The target was the Cyclin N-terminal domain-containing protein from Zoopagales, and the binder was a nanobody; each chain is numbered sequentially as shown.

Target sequence: MTLSKIRSLKSRLLNFGIAQDLELSTIALSYVYFEKLVLARMINKANRRLVAGVCLLLAVKVNERKERRVPQVTAKQLREREFSIYATLGFNLYISPREFMPHLERIFAQLGRSFAKQCYMSLSDRPIYAHLGYRPP

Starting nanobody sequence: EVQLVESGGGVVQPGGSLRLSCVASRIPISSSIMAWYRQTPGNQRDWLATIPPNGTTYYADSVKGRFTVSRDNAKNTVYLQMNSLRPEDTALYYCRDRMKSYWGQGTLVTVSS

Folding the sequences together gives this model.
């Protein structure tokens, strides 16, 4: 996968995620999952949109308090791939703040929002981080 | 404290139009990701539209083509222009900064035939 193709898919994920009223942190998590699968050589021209959709679905499951649908492809196609992608990620959907935050910062910049530490104050409300007792200053 | 005050609601006939306003205080909407929602009694709130600082607009399928979100940074105000209103648009309408947990009191829109 070329860098420009990755950026195009990320832009599509951002637009879909906003249209589904997903948290920006959920979209950022999906970017991390997708990049891990690129590094694992799981992505090709035929499957990249489906894989990106599954990455978003997994991010929704760990980071949203209420179930959300991802209508990028049929829900059946996403469910058929969900377990194999989860396994490729080592059955671990946790992403450390150090790895996660650069993606969130890029999303803010893309939307024209200036980055400030206060923008992270809602992360403690996210299910994936609530177990750590994280409280930004 | 951040305060969001919605206004512009009222009673309108089907096919009519209304313009809702959301005046923010203590946050600059120019750097905020603002969104509109509506809620009927006994139901979860529904997302309608989002406008981030870059000006790109996003809409739920149920309102595309009928509703338009916009903002006036000088007035620190977000607008929702609602056209071709239908009875199912009857709801309490809220604005929100998507990075905050605040909800205003909302503004009631009633579309009656």
């Amino acid at each position: 996968m070329t860098l420009s193709k990755i950026r195009s898919l990320k832009s599509r994920l951002l637009n879909f995620g906003i249209a589904q009223d997903l948290e920006l942190s959920t979209i950022a998590l999906s970017y991390v999952y997708f990049e891990k699968l690129v590094l694992a050589r799981m992505i090709n021209k035929a499957n990249r949109r489906l894989v990106a959709g599954v990455c978003l679905l997994l991010a929704v499951k760990v980071n949203e308090r209420k179930e959300r649908r991802v209508p990028q492809v049929t829900a059946k196609q996403l469910r058929e791939r969900e377990f194999s992608i989860y396994a490729t990620l080592g059955f671990n959907l946790y992403i450390s703040p150090r790895e996660f935050m650069p993606h969130l910062e890029r999303i803010f910049a893309q939307l024209g929002r200036s980055f400030a530490k206060q923008c992270y104050m809602s992360l403690s409300d996210r299910p994936i981080y609530a177990h750590l007792g994280y409280r930004p200053p | 404290e951040v305060q969001l005050v919605e206004s512009g609601g009222g009673v309108v006939q089907p096919g009519g139009s209304l313009r809702l306003s959301c005046v923010a205080s203590r946050i600059p909407i120019s750097s905020s990701i603002m969104a509109w929602y509506r809620q009927t009694p006994g139901n979860q709130r529904d997302w309608l539209a989002t406008i981030p600082p870059n000006g790109t607009t996003y809409y739920a399928d149920s309102v595309k083509g009928r509703f338009t979100v916009s903002r006036d940074n000088a007035k620190n105000t977000v607008y929702l222009q609602m056209n071709s209103l239908r009875p199912e648009d009857t709801a309490l309408y809220y604005c929100r900064d998507r990075m905050k947990s605040y909800w205003g009191q909302g503004t009631l829109v009633t579309v009656s035939s």

All structures and effects described here were computed from models of the interface, and none was measured by experiment.

The first mutant carried P53V, N54A and Y58L, all in CDR2 of the starting nanobody. There, P53 packed against target G112 and R113. The N54 side chain hydrogen-bonded to the backbone of target Q110, while its backbone paired with that of L111. Y58 hydrogen-bonded to target N15 and packed on N15 and I18. For binding to the target, the triple substitution was predicted to be strongly harmful. The model did not settle on a reliable placement, so no new contacts can be described. A likely reason is that alanine and leucine offered no polar side-chain group to replace those of N54 and Y58. The starting nanobody remained the running best.

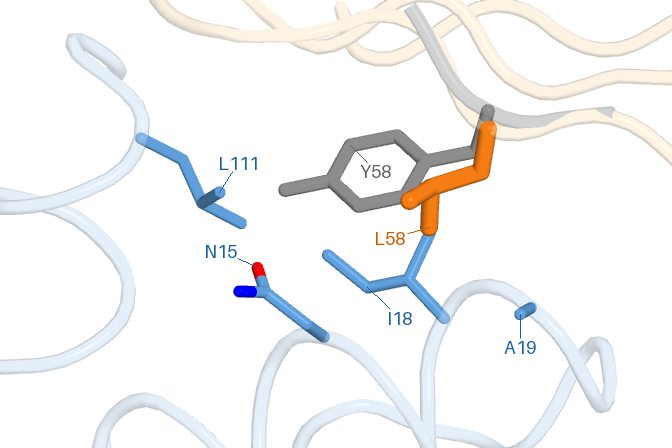
Y58L laid onto the earlier design's pose, with the old side chain in gray, the new one in orange and target residues N15, I18, A19 and L111 in blue. Dashes in these pictures mark polar contacts in a single prediction; the discussion ignores those that don't recur across predictions.

The next mutant combined S31A in CDR1 with N54Q in CDR2. S31 made a hydrogen bond to target R113 through its own backbone, and N54 held the Q110 and L111 contacts already described. Entry — S31A with N54Q, binder against the target: a predicted regression from the running best, plain rather than large. The mutant's binding mode was left uncertain. Because the S31 contact came from the backbone, alanine could in principle have kept it. Glutamine retained the amide of N54 on a longer side chain, which perhaps did not fit the same place. The two effects were not separated, and the starting nanobody was retained.

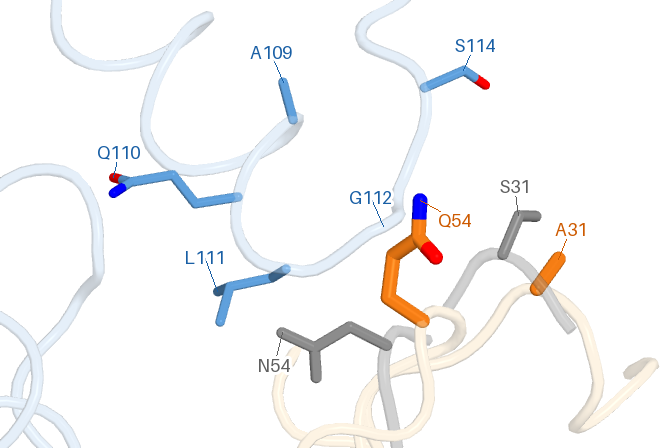
N54Q and S31A, shown with target residues A109, Q110, L111, G112 and S114.

S32P, N54A and R98L were then introduced into the starting nanobody. S32 in CDR1 came only lightly near target R113, and N54 made its usual contacts with Q110 and L111. R98 in CDR3 formed a salt bridge with target D21, packed on it, and hydrogen-bonded through its side chain to the backbone of L22. With these substitutions in place, the target was predicted to be engaged far worse than by the running best. No dependable arrangement emerged from the model. Leucine is uncharged and could not have formed a salt bridge with D21, which probably contributed. The running best was unchanged.

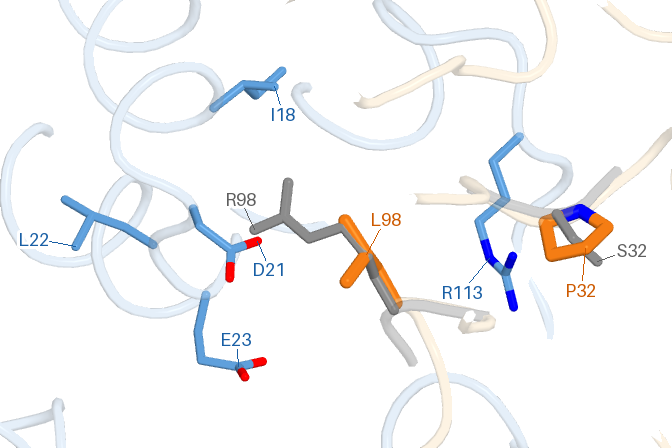
R98L and S32P laid onto the earlier design's pose, with target residues I18, D21, L22, E23 and R113.

Two neighboring CDR2 positions changed in the next mutant, P53Q and N54S. P53 packed on target G112 and R113, and N54 bonded to Q110 and L111 as before. The pair was predicted to be highly unfavorable for binding. Its position on the target could not be assigned with confidence. Serine is polar but shorter than asparagine, so it may not have reached the Q110 backbone; the share owed to P53Q is unknown. Neither substitution was carried forward.

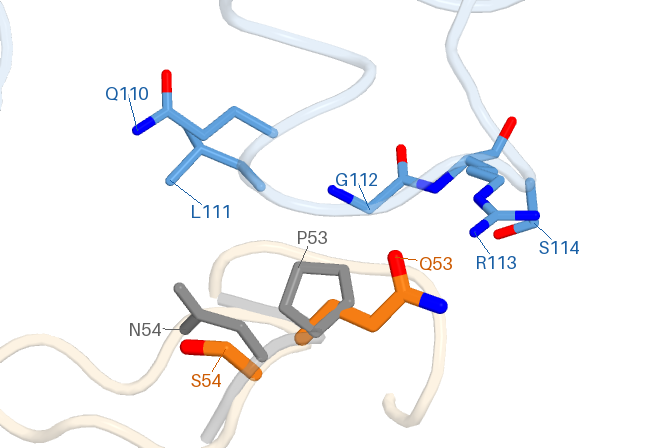
P53Q and N54S, shown with target residues Q110, L111, G112, R113 and S114.

Y58N in CDR2 was paired with R96M in CDR3. Y58 hydrogen-bonded to target N15 and packed on N15 and I18, whereas R96 had no steady contact with the target in the starting nanobody. For binding to the target, this pair was predicted to be strongly harmful. The modeled complex was too uncertain for its contacts to be read. Asparagine kept a polar group but lost the aromatic ring, which may have cost the packing around I18. The starting nanobody stayed in place as the running best.

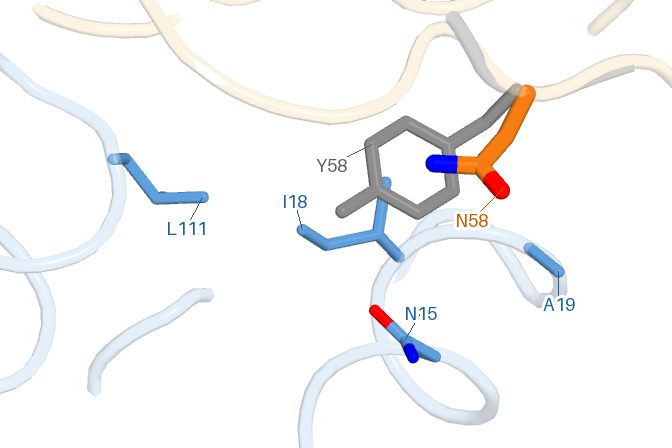
Y58N laid onto the earlier design's pose, with target residues N15, I18, A19 and L111.

The next mutant altered adjacent CDR3 residues through R98F and M99W. R98 provided the salt bridge to target D21 and the hydrogen bond to the L22 backbone, while M99 packed on target F108 and R113. Entry — R98F with M99W, binder against the target: a large predicted regression from the running best. The mutant could not be placed reliably. Phenylalanine, like leucine at this position, carried no charge to pair with D21. Whether the bulkier tryptophan also did harm cannot be told from this pair. Both substitutions were dropped.

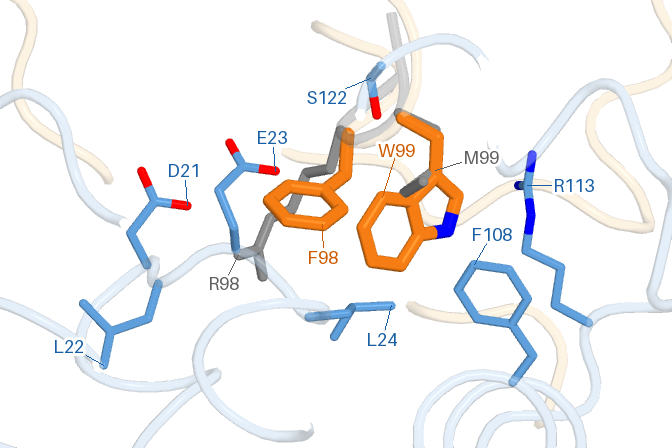
R98F and M99W laid onto the earlier design's pose, with target residues D21, L22, E23, L24, F108, R113 and S122.

I33L, N54W and Y58F were combined next. I33 in CDR1 lay only lightly against target L24, L111 and R113. N54 bonded to Q110 and L111, and Y58 bonded to N15 while packing on N15 and I18. With this trio in place, the target was predicted to be engaged far worse than by the running best. The new contacts remained unresolved. Phenylalanine kept the ring of Y58 but lacked the hydroxyl group, and tryptophan put a large ring where a small amide had been; either change could have contributed. The starting nanobody was kept.

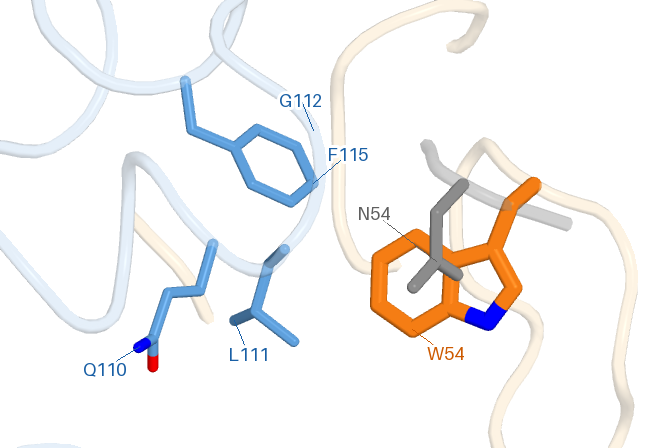
N54W, shown with target residues Q110, L111, G112 and F115.

P53L in CDR2 was tested together with R96K and D97N in CDR3. P53 packed on target G112 and R113, R96 made no steady contact, and D97 came only lightly near R113. The triple substitution was predicted to be highly unfavorable for binding. No trustworthy set of contacts was obtained. D97N removed a negative charge near the positive R113, a possible part of the loss, but the earlier contacts do not account for its size. The running best was still the starting nanobody.

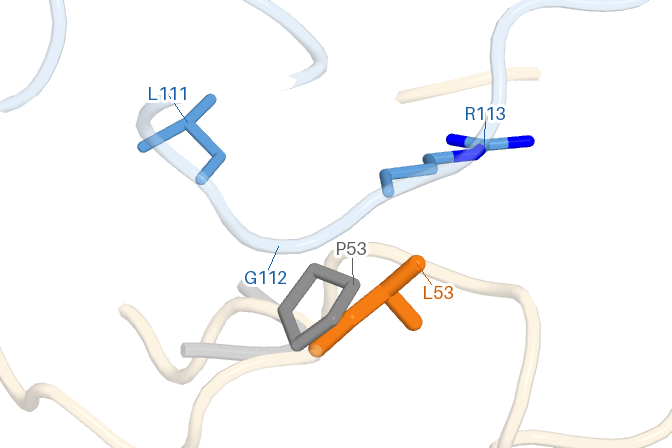
P53L, shown with target residues L111, G112 and R113.

The following mutant joined P52L in CDR2 to K100I and S101N in CDR3. P52 packed on target L111, while K100 and S101 had no steady contact. For binding to the target, the combination was predicted to be beneficial. The pose shifted: L52 now packed on target I18, I100 lay lightly near R113, Q118 and C119, and N101 packed on S122. Elsewhere, S32 gained a hydrogen bond to R113, I33 packed on I18 and Y58 on A19, while W47, T50 and P53 lost contacts with A19, I18 and G112, respectively. Added nonpolar surface from L52 and I100 may have helped, although no single substitution can be credited. All three were carried forward in the new running best.

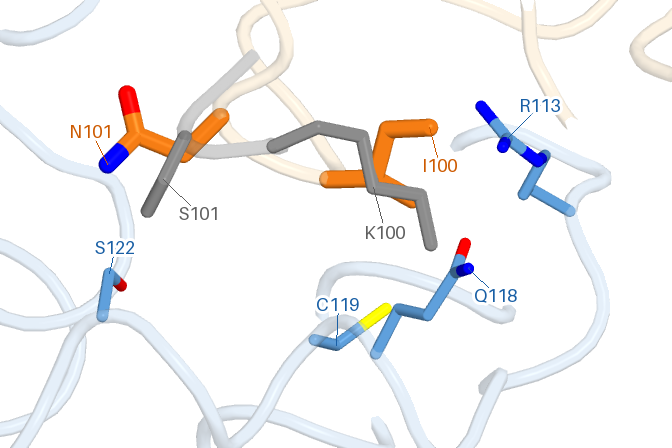
K100I and S101N, with the old binder laid onto the new pose and target residues R113, Q118, C119 and S122.

I33M and R98K were then added to that running best. I33 now packed on target I18, L24 and L111. R98 kept its salt bridge with D21, packed on D21 and I18, and hydrogen-bonded to the backbones of I18 and L22. Entry — I33M with R98K, binder against the target: a predicted improvement on the running best. M33 packed on I18 and L24, and K98 retained the D21 salt bridge and the L22 backbone bond. W47 gained packing on A19, and Y58 a hydrogen bond to N15. Lysine preserved the positive charge opposite D21, which probably explains why this change was tolerated. Both substitutions joined the running best.

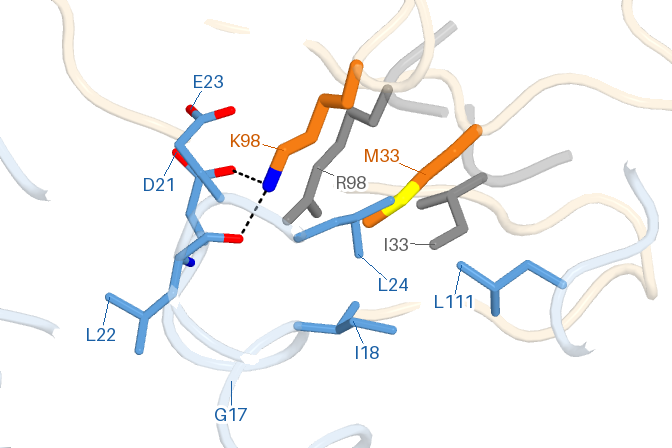
R98K and I33M, shown with target residues G17, I18, D21, L22, E23, L24 and L111.

The next mutant paired M33I with T50W in CDR2. M33 packed on target I18 and L24, and T50 lay lightly near I18 and D21. With both substitutions in place, the target was predicted to be engaged far worse than by the running best. I33 packed only on L24, while W50 packed on I18 and D21. K98 gained a salt bridge with E23 but lost its bond to the L22 backbone, and Y58 lost its bond to N15. The large tryptophan may have disturbed these neighbors, so its own added contacts did not pay. M33 and T50 were retained.

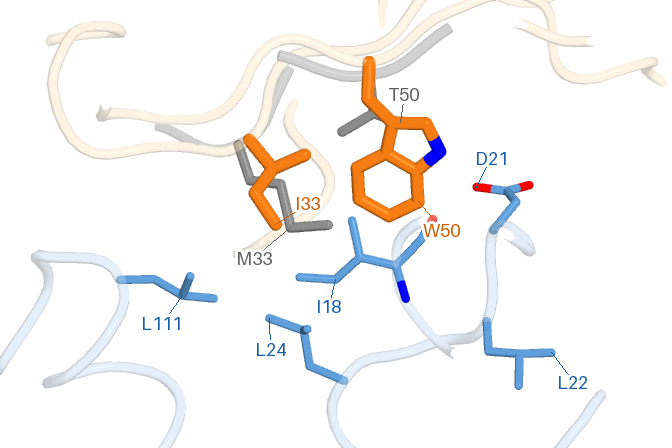
T50W and M33I, shown with target residues I18, D21, L22, L24 and L111.

L52F, R96Y and Y102F followed. L52 packed on target I18, R96 formed a salt bridge with E23 in this running best, and Y102 in CDR3 packed on M121. The trio was predicted to be highly unfavorable for binding. The model gave no secure account of the new interface. Tyrosine at position 96 could not have replaced the positive charge facing E23, a plausible part of the loss. The running best did not change.

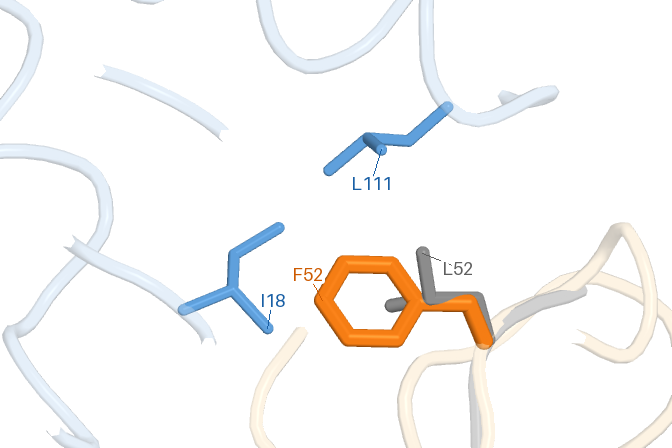
L52F laid onto the earlier design's pose, with target residues I18 and L111.

Three CDR1 substitutions came next: I29V, S31I and M33V. I29 had no steady contact, S31 hydrogen-bonded to target R113 through its backbone, and M33 packed on I18 and L24. For binding to the target, the set was predicted to be inconsequential. V29 still made no steady contact, I31 packed on R113 in place of the hydrogen bond, and V33 only grazed L111. The contacts do not clearly explain why these losses cost so little. The set was not carried forward.

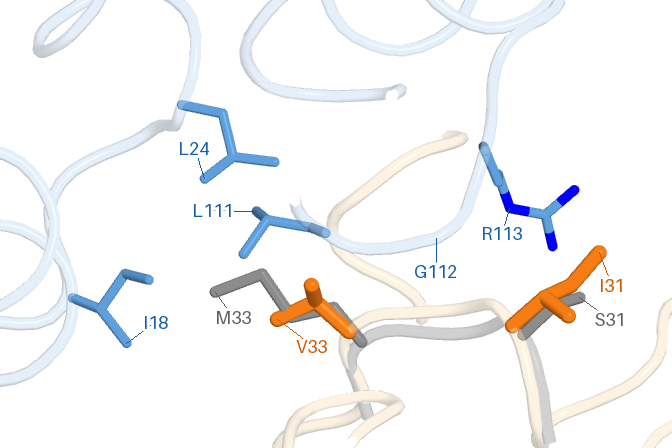
M33V and S31I, shown with target residues I18, L24, L111, G112 and R113.

S31D in CDR1 was combined with M99F in CDR3. S31 made its backbone hydrogen bond to target R113, and M99 packed on F108, L111 and R113. Entry — S31D with M99F, binder against the target: a predicted improvement on the running best. D31 kept the backbone bond, and F99 packed on L24 as well as the three earlier residues. S32 lost its hydrogen bond to R113, and D97 lost a salt bridge with it. The larger aromatic side chain at 99 may have helped fill this nonpolar area, but the separate effect of S31D is unknown. Both were carried forward.

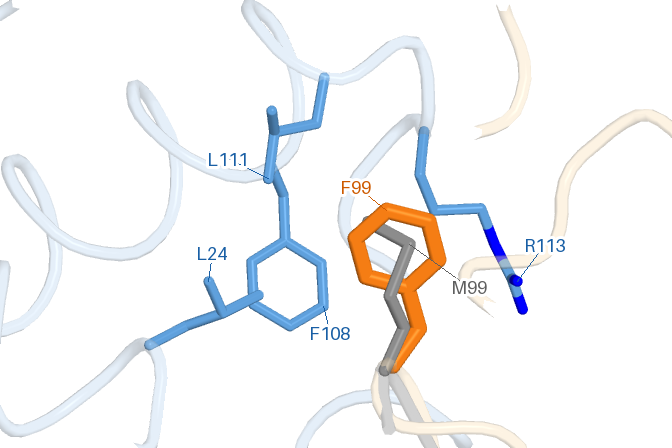
M99F, shown with target residues L24, F108, L111 and R113.

The next mutant carried I27L in CDR1 and K98V in CDR3. I27 sat only lightly near target Q118, and K98 formed the D21 salt bridge and the L22 backbone bond. With this pair in place, the target was predicted to be engaged worse than by the running best. The binder adopted a different pose, with V98 packed on target Y86 and L27 in no steady contact. Uncharged valine could not have kept the salt bridge with D21, the likeliest source of the loss. K98 and I27 stayed.

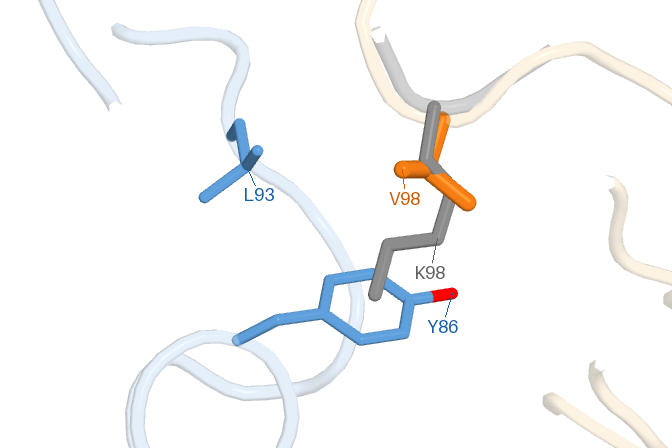
K98V, with the old binder laid onto the new pose and target residues Y86 and L93.

R96G and F99W were tried together in CDR3. R96 formed a salt bridge with target E23, and F99 packed on L24, F108, L111 and R113. The pair was predicted to be highly unfavorable for binding. Where the mutant would sit on the target was unclear. Glycine has no side chain with which to meet E23, and tryptophan may have been too large for the space that phenylalanine occupied. The running best was kept.

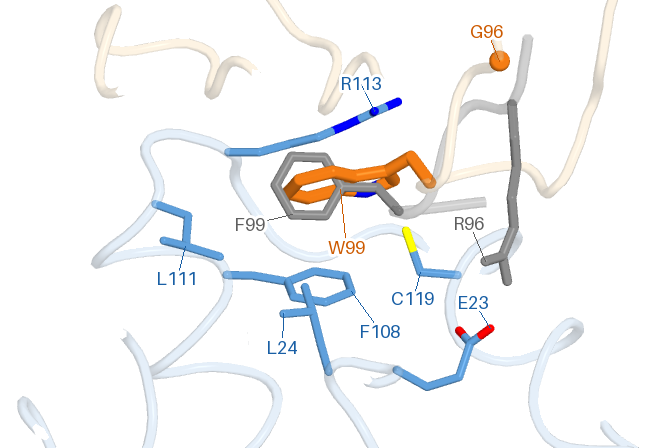
F99W and R96G, shown with target residues E23, L24, F108, L111, R113 and C119.

I100L and N101D changed two further CDR3 residues. I100 packed on target Q118 and C119, and N101 hydrogen-bonded to S124. For binding to the target, this pair was predicted to be strongly harmful. L100 packed on R113 instead, and D101 packed on S122 with its negative charge close to that of target D125. Repulsion between the two acids probably contributed, though the part played by I100L was not isolated. Neither substitution was accepted.

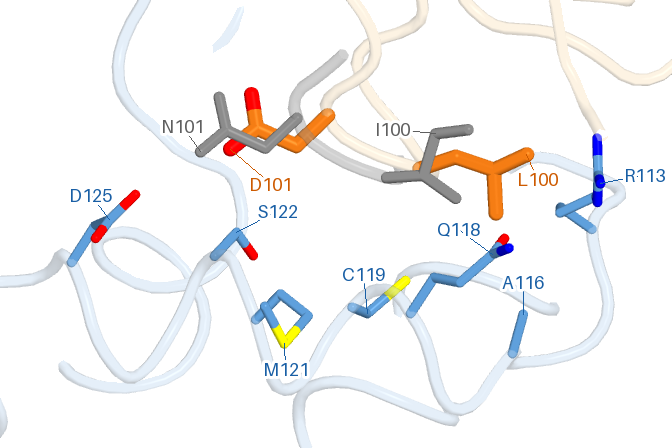
I100L and N101D, shown with target residues R113, A116, Q118, C119, M121, S122 and D125.

The overall best was therefore the mutant carrying S31D, I33M, P52L, R98K, M99F, K100I and S101N. It was predicted to bind far better than the starting nanobody, with a confidently modeled interface.

Final nanobody sequence: EVQLVESGGGVVQPGGSLRLSCVASRIPISDSMMAWYRQTPGNQRDWLATILPNGTTYYADSVKGRFTVSRDNAKNTVYLQMNSLRPEDTALYYCRDKFINYWGQGTLVTVSS

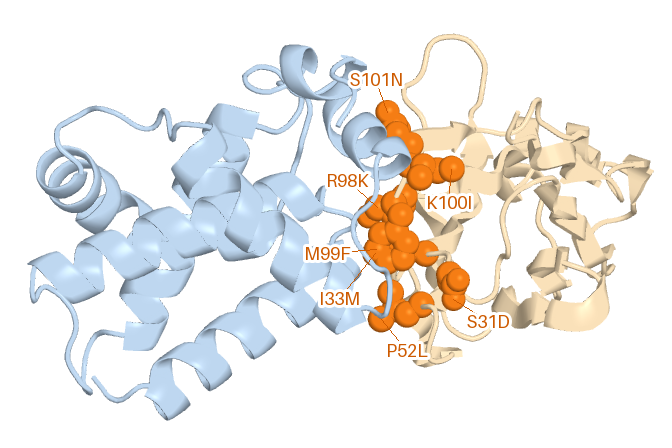
The whole final complex, with the target in pale blue, the binder in pale orange and the side chains that differ from the start as orange spheres.

For this target, the predictions favored a CDR3 that matches charge at one end and fills nonpolar space further along. Binder position 98 needed a positive side chain for target D21: lysine was accepted in place of arginine, while leucine, phenylalanine and valine all accompanied losses. R96 gained a similar role opposite E23 once the pose had shifted. Position 99 favored phenylalanine against L24, F108, L111 and R113; tryptophan there failed twice, though never alone. Isoleucine at 100 and uncharged, polar asparagine at 101 suited the area around Q118, C119 and S124, where an added acid near D125 is best avoided.

In CDR2, the predictions favored Y58, whose ring and hydroxyl group served I18, A19 and N15, and leucine at 52 against I18. Replacements of P53 and N54 all accompanied losses, but only in the starting pose; neither residue was a main contact in the final one. CDR1 was more forgiving: position 31 met R113 through its backbone, and position 33 accepted more than one nonpolar residue. Since every mutant combined substitutions, these preferences remain predictions about positions in context, not proven single effects.